# Substitutions in an antibody Fv modelled against a bacterial BON domain-containing protein

The site on this bacterial BON domain-containing protein posed a mixed chemical problem. A proline-rich N-terminal loop lay beside a short helical stretch, and both combined nonpolar patches with acidic side chains. A binder had to cover the former without leaving the latter stripped of water and unpartnered.

Target sequence, possibly a single domain of the protein: MPSPITPFVDEAESLQIDDLTVENQTDRVSLYGSLALTRDKQGLARARELKALVDSVVAALEYDETLPDAVATKPPDQVPNPFG

Starting Fv: VH: EVQLQQSGPELVQPGASVKISCKTSGYTFTLFTVHWVKQSHGKSLEWIGGIYPGDGDTSYKQSFKDKATLTVDKSSSTAYMELNSLTSEDSAVYYCATFGLAYWGQGTLVTVSA VL: DILLTQSPAILSVSPGERVSFSCRASQSIHLWLHWFQQRINGSPRLLIEYASRLASGIPSRFSGSGSGTDFTLTINSVESEDIADYYCQQGSALPYTFGSGTKLEIK

Folding the sequences together gives this model.
């Protein structure tokens, strides 16, 4: 499953999986909204899309030999509640 | 300083097996996948597979699923690759790498004699 | 599997010249393209990660560009220690794949 984005590299990249929004930034990848993984062929396809995204994030994090314990938290002034 | 030290060259007969070690140091072994790569003489590099030492999860290129077995020993921070049923087509240099493919071992030459 | 096509197979240049290496992917890999140098009897050495990021300890005469399917490695002013094989590698999809390499020779 090809990576759908280049996590932490190109901040112009975003992805939509049904009602789940994925936004790429240099210090984080944010996932918000909702996604139902139904027990059918469409649910399998969505599950594979999500897996490809998460696998790509893990691979990108592993390239960083200097990975910090934590990134400084930005105060949430517009972070939406991802549950609608 | 990240280092990957591989075991020495192997000269083996067809049909035998060989187990190559990759001893790591200078980083937290359990957090980063160890990858294995084959380089035959006159051929490009070929990814074999990877193992995540944290839980032992493996992935393999399909053509290597019946040829290679990847394992780890967390107590010694060492990754292993076993190659079975060796033929002359398995003669190559084999590398381990980590942090994606950012850091590489020195390579292990495997020669399968006829 | 994602095919990476490198061209040319051999580059022959004089010291101090600018040289460029081409790598083309069979499908979009976004910025998941890395470049490696391999000197004779050496292990691959990461030069460029994510198309354009210079790896730690790599001289600034090396640079990378491109996205999607077309990528370029450039050596601004070739030095004798740059004699090596150069490989591109994609990290977009498993299995990871490499190009067949470009050999750099100094005239």
């Amino acid at each position: 499953m090809p990576s759908p984005i280049t996590p932490f590299v190109d901040e112009a990249e975003s992805l939509q999986i049904d009602d789940l929004t994925v936004e790429n930034q240099t210090d984080r990848v944010s996932l918000y909204g909702s996604l139902a993984l139904t027990r059918d062929k469409q649910g399998l396809a969505r599950a594979r899309e999500l897996k490809a995204l998460v696998d790509s994030v893990v691979a990108a994090l592993e390239y960083d030999e200097t990975l910090p314990d934590a990134v400084a938290t930005k105060p949430p002034d517009q972070v939406p509640n991802p549950f609608g | 300083e990240v280092q990957l030290q591989q075991s020495g060259p192997e000269l083996v007969q067809p049909g035998a097996s060989v187990k190559i070690s990759c001893k790591t140091s200078g980083y937290t072994f359990t957090l980063f996948t160890v990858h294995w790569v084959k380089q035959s003489h006159g051929k490009s590099l070929e990814w074999i597979g990877g193992i995540y030492p944290g839980d032992g999860d493996t992935s393999y290129k399909q053509s290597f699923k019946d040829k290679a077995t990847l394992t780890v020993d967390k107590s010694s921070s060492t990754a292993y690759m076993e190659l079975n049923s060796l033929t002359s087509e398995d003669s190559a240099v084999y590398y381990c790498a980590t942090f994606g493919l950012a850091y590489w071992g020195q390579g292990t030459l495997v020669t399968v004699s006829a | 599997d994602i095919l990476l096509t490198q061209s040319p197979a051999i580059l022959s240049v004089s010291p101090g010249e600018r040289v460029s290496f081409s790598c083309r992917a069979s499908q979009s890999i976004h910025l998941w393209l890395h470049w490696f140098q391999q000197r004779i009897n050496g292990s691959p050495r990461l030069l460029i990660e994510y198309a354009s990021r210079l790896a730690s300890g790599i001289p600034s005469r090396f640079s990378g560009s491109g996205s999607g399917t077309d990528f370029t490695l450039t050596i601004n002013s070739v030095e004798s220690e740059d004699i090596a094989d150069y490989y591109c590698q994609q990290g977009s999809a498993l299995p990871y794949t490499f190009g067949s390499g470009t050999k750099l020779e100094i005239k």

All structures and binding outcomes were computed, and none was measured. Numbering is sequential along each chain and follows no antibody scheme. Binder residues are marked VH or VL, and each trial was built on and compared with the best design so far.

## Trial 1: VH threonine 33 to arginine, aspartate 57 to leucine and phenylalanine 99 to arginine; VL alanine 93 to valine

The predicted binding outcome for these substitutions was a large loss. Originally, VH Thr33 in CDR-H1 hydrogen-bonded to target Glu62, VH Phe99 in CDR-H3 lay against target Asp64 and Glu65, and VL Ala93 met target Pro2. VH Asp57 had no stable partner. The variant could not be placed reliably, so the cause was unresolved, but adding positive charge near acidic residues was evidently not enough.

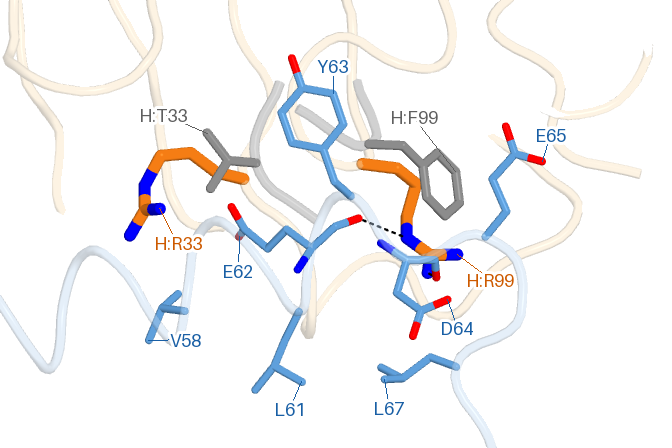
VH threonine 33 and phenylalanine 99 to arginine near target Glu62, Asp64 and Glu65, with old side chains gray, new ones orange and target residues blue. Only one of the repeated predictions is pictured each time, with dashes for its possible hydrogen bonds; only those that persist from model to model count as bonds in the text.

## Trial 2: VH phenylalanine 32 to isoleucine and leucine 101 to isoleucine

With both isoleucines introduced, the predicted verdict was improvement, and the pair was carried forward. VH Ile32 covered target Glu62 as phenylalanine had. VH Ile101 lost the backbone hydrogen bond to target Tyr63 and only grazed it, but VH Phe99, VL Leu46 and VL Glu49 came to rest against that tyrosine. Better enclosure of its ring may have outweighed the lost bond.

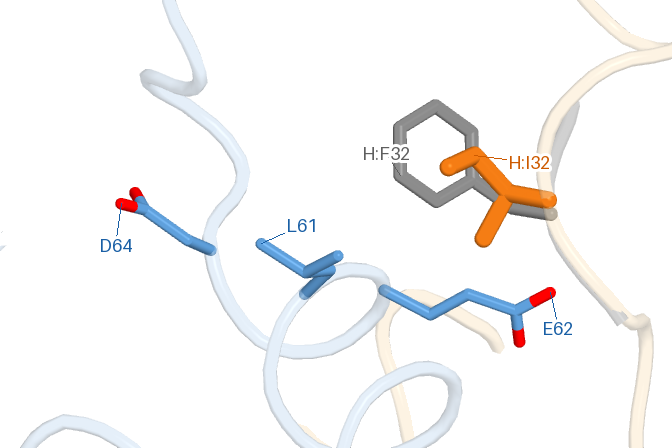
VH phenylalanine 32 to isoleucine beside target Leu61, Glu62 and Asp64.

## Trial 3: VH alanine 102 to arginine

This CDR-H3 substitution produced tighter predicted binding and was retained. Alanine had merely touched target Tyr63. VH Arg102 kept that contact, hydrogen-bonded to the tyrosine's backbone, and packed against target Glu65 while forming a salt bridge with it. A long, cationic side chain apparently suited this acidic edge, despite some contacts lost elsewhere.

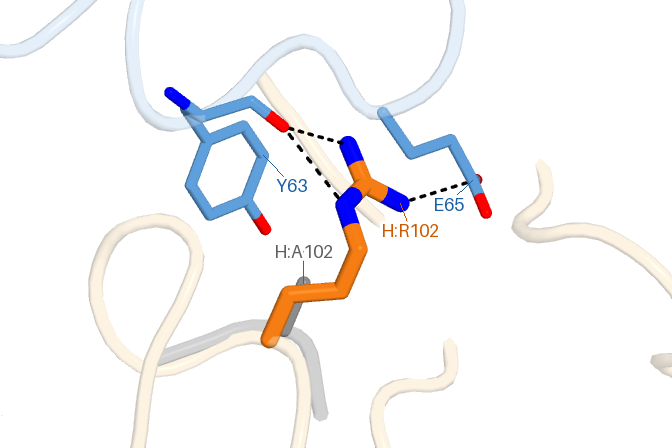
VH alanine 102 to arginine with target Tyr63 and Glu65.

## Trial 4: VH glycine 100 to leucine; VL tryptophan 32 to phenylalanine

In this variant, predicted recognition of the target was far poorer. VL Trp32 in CDR-L1 had spanned target Ser3, Thr6 and Pro7 in the loop and Ser56, Ala59 and Ala60 in the helix, whereas the smaller phenylalanine reached only the loop. VH Leu100 packed against target Tyr63, which glycine had only brushed, but the VH Arg102 salt bridge disappeared. Either substitution could have been responsible.

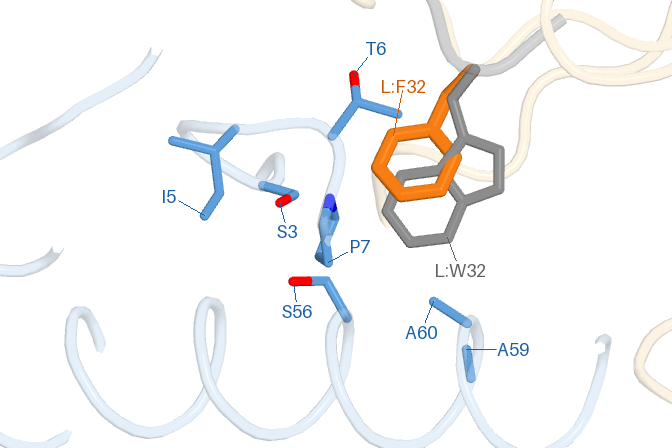
VL tryptophan 32 to phenylalanine between target Ser3, Thr6 and Pro7 and target Ser56, Ala59 and Ala60.

## Trial 5: VH threonine 33 to valine

When valine was introduced, the modelled complex was much weaker. Threonine had hydrogen-bonded to target Glu62 through both backbone and side chain, while valine offered only packing. Because the two residues are nearly the same size, the result pointed to the hydroxyl as a partner for the carboxylate.

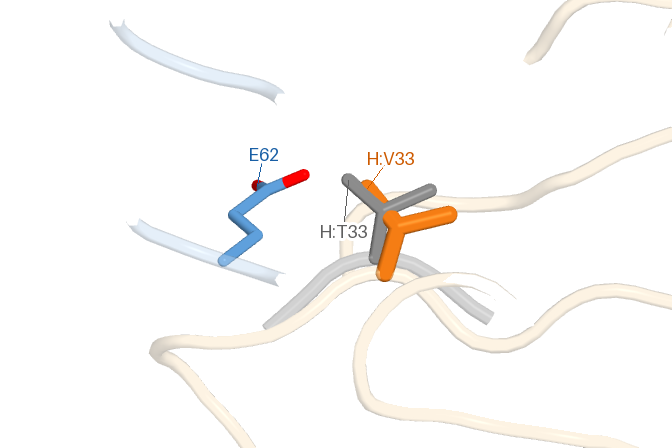
VH threonine 33 to valine beside target Glu62.

## Trial 6: VH threonine 33 to serine

Given serine here, the binder was predicted to bind about as before, and threonine stayed. VH Ser33 preserved the hydrogen bonding to target Glu62, suggesting that the hydroxyl mattered and the methyl group was dispensable.

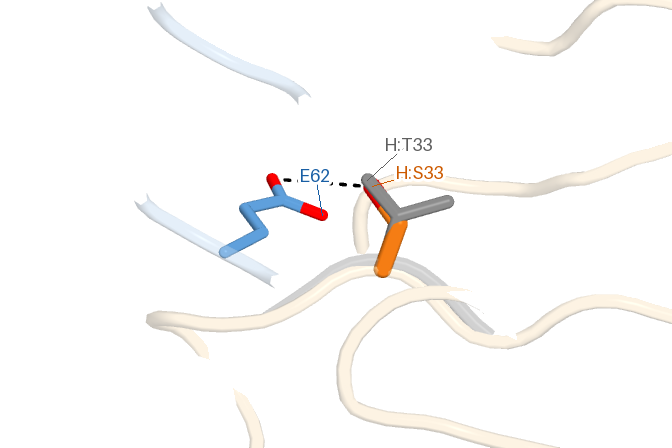
VH threonine 33 to serine beside target Glu62.

## Trial 7: VH phenylalanine 99 to threonine; VL tryptophan 32 to isoleucine

The predicted binding outcome for this pair was a loss. VH Thr99 kept the contact with target Glu65 and also reached Tyr63. VL Ile32, however, retained only target Thr6 from the broad footprint of tryptophan. That shrinkage was a plausible cause, although the substitutions were not separated.

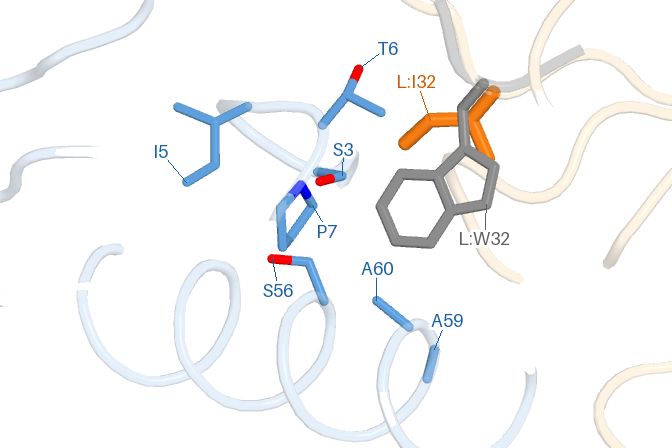
VL tryptophan 32 to isoleucine near target Thr6, Pro7 and Ala59.

## Trial 8: VL serine 92 to arginine and tyrosine 96 to tryptophan

For these CDR-L3 substitutions, the predicted verdict was severe impairment. VL Ser92 had paired backbone to backbone with target Ser3. Arginine lost that pairing, though it still hydrogen-bonded to the Ser3 backbone and touched target Pro2. VL Trp96 gave up tyrosine's marginal contact with target Ala59, and VL Trp32 lost contact with target Ser3. The added bulk may have disturbed the seating of the target's N-terminus.

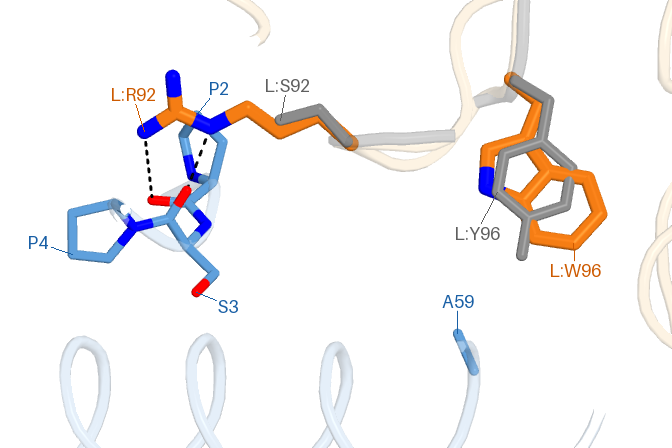
VL serine 92 to arginine and tyrosine 96 to tryptophan with target Pro2, Ser3, Pro4 and Ala59.

## Trial 9: VH isoleucine 32 to phenylalanine

This reversion produced essentially unaltered predicted binding, so isoleucine remained. Both side chains lay against target Glu62. Their equivalence suggested that the gain in trial 2 owed more to VH Ile101.

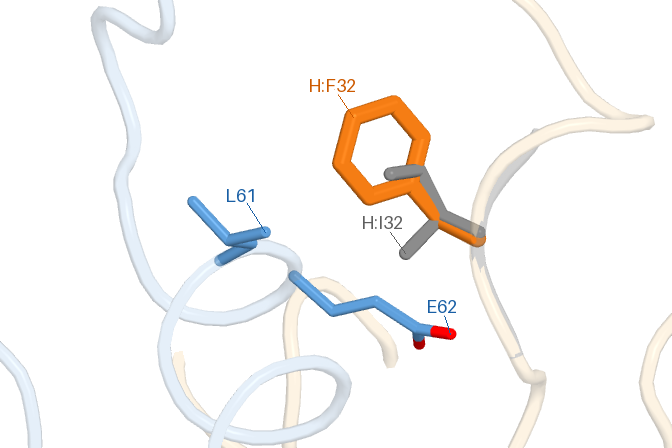
VH isoleucine 32 to phenylalanine beside target Leu61 and Glu62.

## Trial 10: VL histidine 30 to tyrosine and leucine 31 to tyrosine

In the double tyrosine variant, predicted recognition was poorer. VL Tyr31 reproduced leucine's contacts with target Thr6, Val9 and Asp10. VL Tyr30 kept histidine's hold on target Pro4 but lost the hydrogen bond to target Glu13. The compact imidazole may have been better placed to meet that carboxylate, though neither substitution was tried alone.

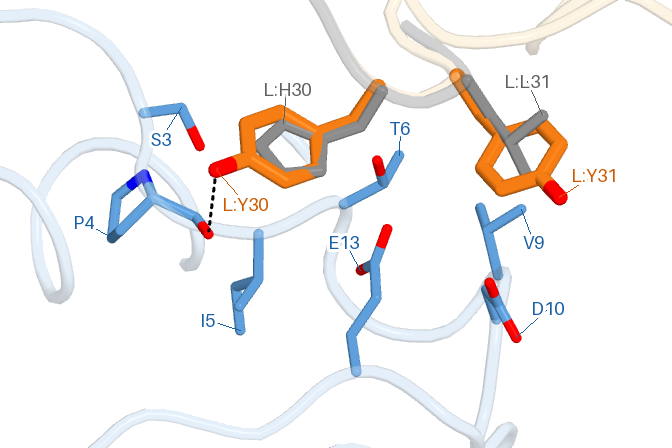
VL histidine 30 and leucine 31 to tyrosine along target Pro4, Thr6, Val9, Asp10 and Glu13.

## Trial 11: VH phenylalanine 99 to glycine

When glycine was introduced, the complex was predicted to be much weaker, and no dependable binding arrangement emerged. VH Phe99 had rested against target Glu65. Removing the side chain probably eliminated that packing and may also have loosened CDR-H3.

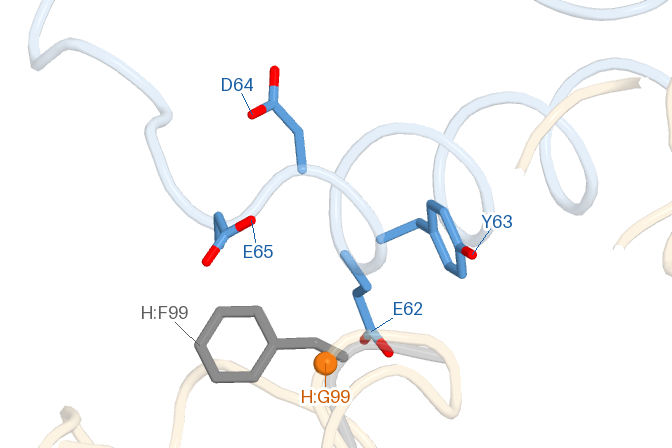
VH phenylalanine 99 to glycine, overlaid on the earlier design's pose, near target Glu62, Tyr63, Asp64 and Glu65.

## Trial 12: VH isoleucine 101 to proline; VL histidine 34 to proline

Carrying both prolines, the binder was expected to bind far less readily. VH Pro101 made fuller contact with target Tyr63 than isoleucine had, but VL Pro34 largely surrendered histidine's packing on it. The VH Arg102 salt bridge was lost, as were VL Leu31 contacts with target Val9 and Asp10. Proline restricts the backbone and lacks an amide hydrogen, so it may have distorted either loop.

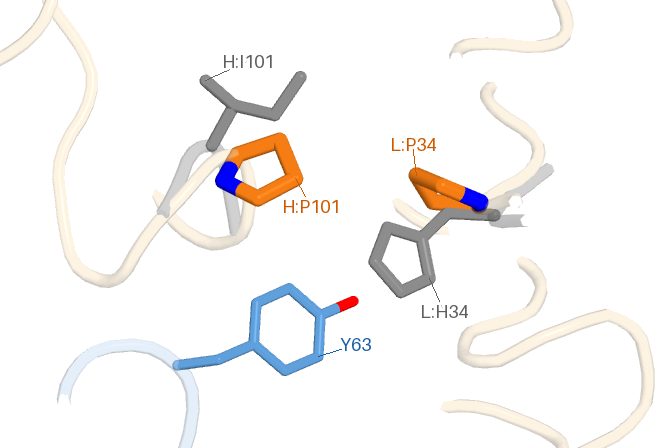
VH isoleucine 101 and VL histidine 34 to proline around target Tyr63.

## Trial 13: VH glycine 100 to arginine; VL serine 92 to tyrosine

The predicted binding outcome for this pair was a large loss. VH Gly100 had skirted target Glu62 and Tyr63, and VL Ser92 had bonded to the backbone of target Ser3. The variant's placement was too uncertain to supply new contacts. Together with trials 4 and 8, the result hinted at limited room at one or both positions.

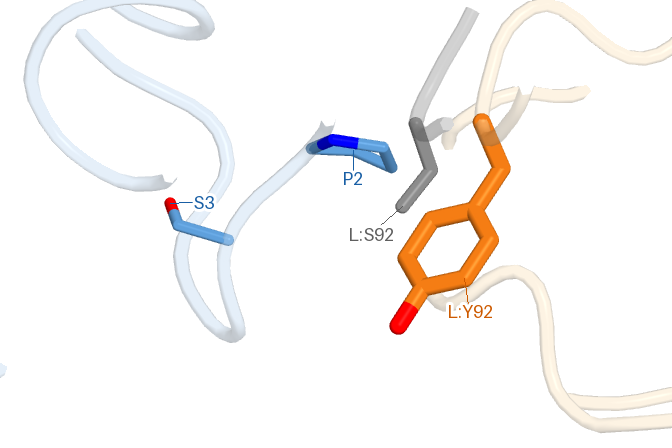
VL serine 92 to tyrosine near target Pro2 and Ser3.

## Trial 14: VH isoleucine 32 to phenylalanine, threonine 33 to serine and tyrosine 103 to histidine; VL glutamine 27 to tryptophan

For this set, the predicted verdict was improvement, and it became the best design so far. VH Phe32 and Ser33 maintained the contacts with target Glu62, and VH His103 matched tyrosine's hydrogen bond and packing with target Glu65. VL Trp27 in CDR-L1 packed against target Pro2, which glutamine had scarcely reached, and VH Phe99 regained target Asp64.

Aromatic rings pack well against proline, making VL Trp27 a plausible contributor. Since the substitutions at VH 32 and 33 had each been neutral alone, the gain probably involved VL Trp27, VH His103 or the combination.

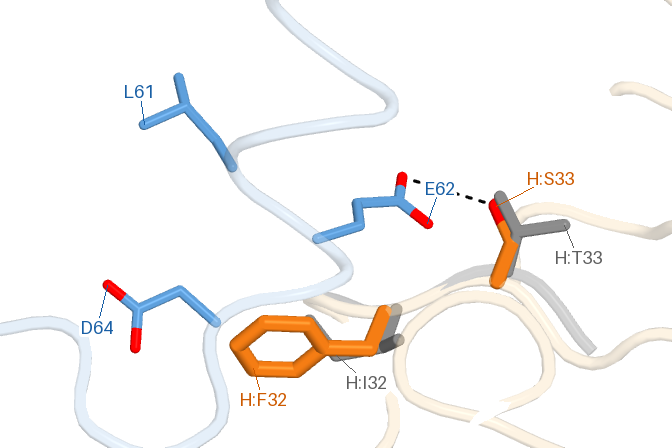
VH isoleucine 32 to phenylalanine and threonine 33 to serine beside target Leu61, Glu62 and Asp64.

## Trial 15: VH phenylalanine 32 to valine and phenylalanine 99 to tryptophan; VL leucine 31 to glutamine and tryptophan 32 to proline

These substitutions produced much weaker predicted binding, without a trustworthy structure for the complex. The VH phenylalanines had covered target Glu62 through Glu65, VL Leu31 had lain along the N-terminal loop, and VL Trp32 had linked that loop to the helix. With so much of the interface altered, no single cause could be assigned.

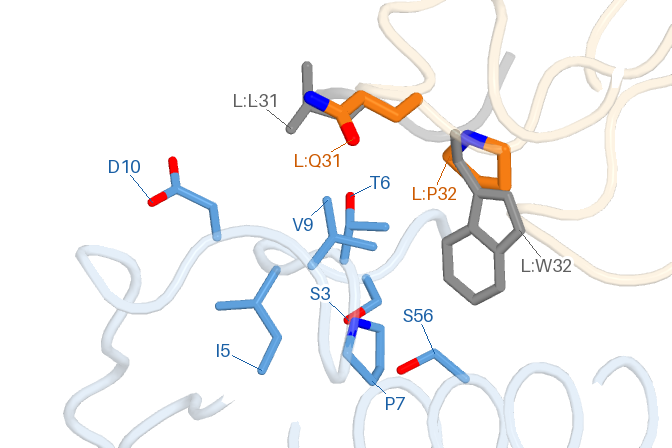
VL leucine 31 to glutamine and tryptophan 32 to proline near target Thr6, Pro7, Val9 and Ser56.

## Trial 16: VH serine 33 to valine

In the valine variant, predicted recognition was poorer. Serine's hydrogen bonds to target Glu62 gave way to a glancing contact, and new bonds from VL to target Ser3 and Ile5 did not appear to compensate. As in trial 5, the missing hydroxyl was the likely explanation.

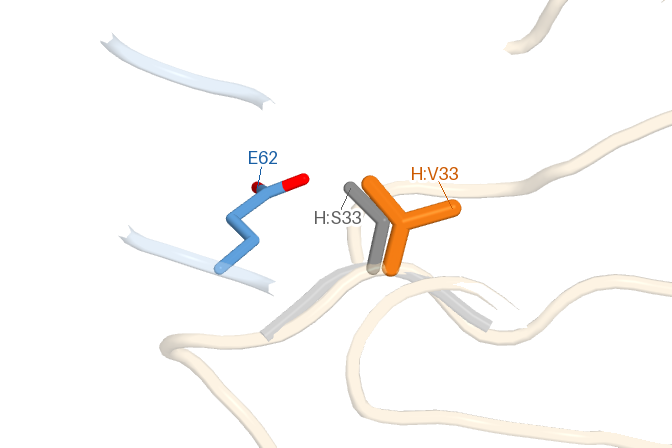
VH serine 33 to valine beside target Glu62.

## Trial 17: VH serine 33 to lysine, tyrosine 52 to asparagine and arginine 102 to glutamate; VL tryptophan 32 to phenylalanine

When these were introduced, the modelled complex was much weaker and adopted a different orientation. VH Lys33 bonded only to the backbone of target Glu62, and VH Asn52 met target Thr66, whereas tyrosine had grazed Glu62. VH Glu102 lost all of arginine's stable contacts, consistent with repulsion from target Glu65. VL Phe32 kept the helix but lost the loop, the reverse of trial 4. The rearrangement obscured individual contributions.

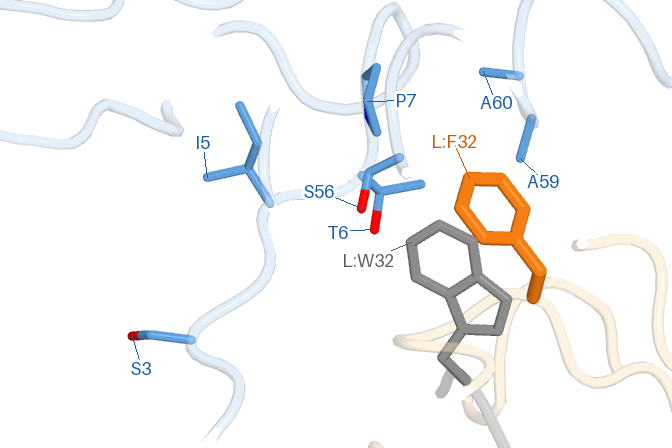
VL tryptophan 32 to phenylalanine with target Ser3, Thr6, Pro7, Ser56, Ala59 and Ala60.

## What the predictions favored

The best design overall came from trial 14: VH: EVQLQQSGPELVQPGASVKISCKTSGYTFTLFSVHWVKQSHGKSLEWIGGIYPGDGDTSYKQSFKDKATLTVDKSSSTAYMELNSLTSEDSAVYYCATFGIRHWGQGTLVTVSA VL: DILLTQSPAILSVSPGERVSFSCRASWSIHLWLHWFQQRINGSPRLLIEYASRLASGIPSRFSGSGSGTDFTLTINSVESEDIADYYCQQGSALPYTFGSGTKLEIK

It differed from the start by VH Ser33, Ile101, Arg102 and His103 and VL Trp27. Its interface was modelled with confidence, and its predicted binding was far better than that of the starting Fv.

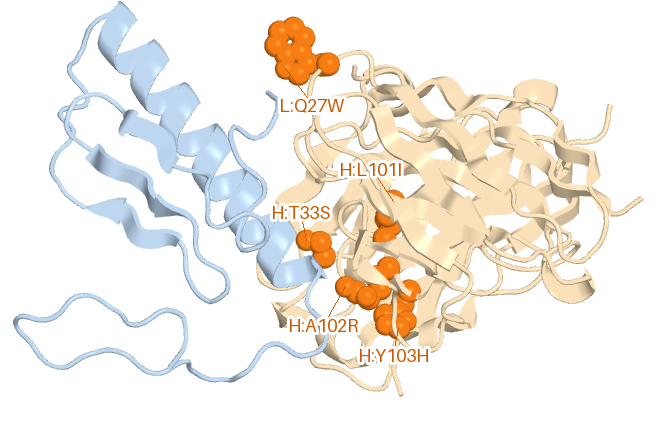
The whole final complex, with the target pale blue, the binder pale orange and side chains differing from the start as orange spheres.

At the target's acidic edge, the predictions favored a small hydroxyl side chain at VH 33 for Glu62, and arginine at VH 102 for Tyr63 and Glu65. Phenylalanine at VH 99 supplied packing, with isoleucine preferred beside it at VH 101. VH 32 accepted phenylalanine or isoleucine, and both tyrosine and histidine at VH 103 could bond to target Glu65.

Along the target's N-terminus, the favored design used VL Trp27 against Pro2, VL Ser92 at the Ser3 backbone and VL His30 for Glu13. VL Trp32 spanned loop and helix, which no smaller replacement was seen to do. These preferences rested on grouped substitutions and were less certain.

The predictions most clearly disfavored valine at VH 33 and glycine at VH 99. More tentatively, they argued against shrinking VL Trp32, enlarging VH Gly100 or VL Ser92, placing an acid at VH 102, and introducing proline into the residues surrounding target Tyr63.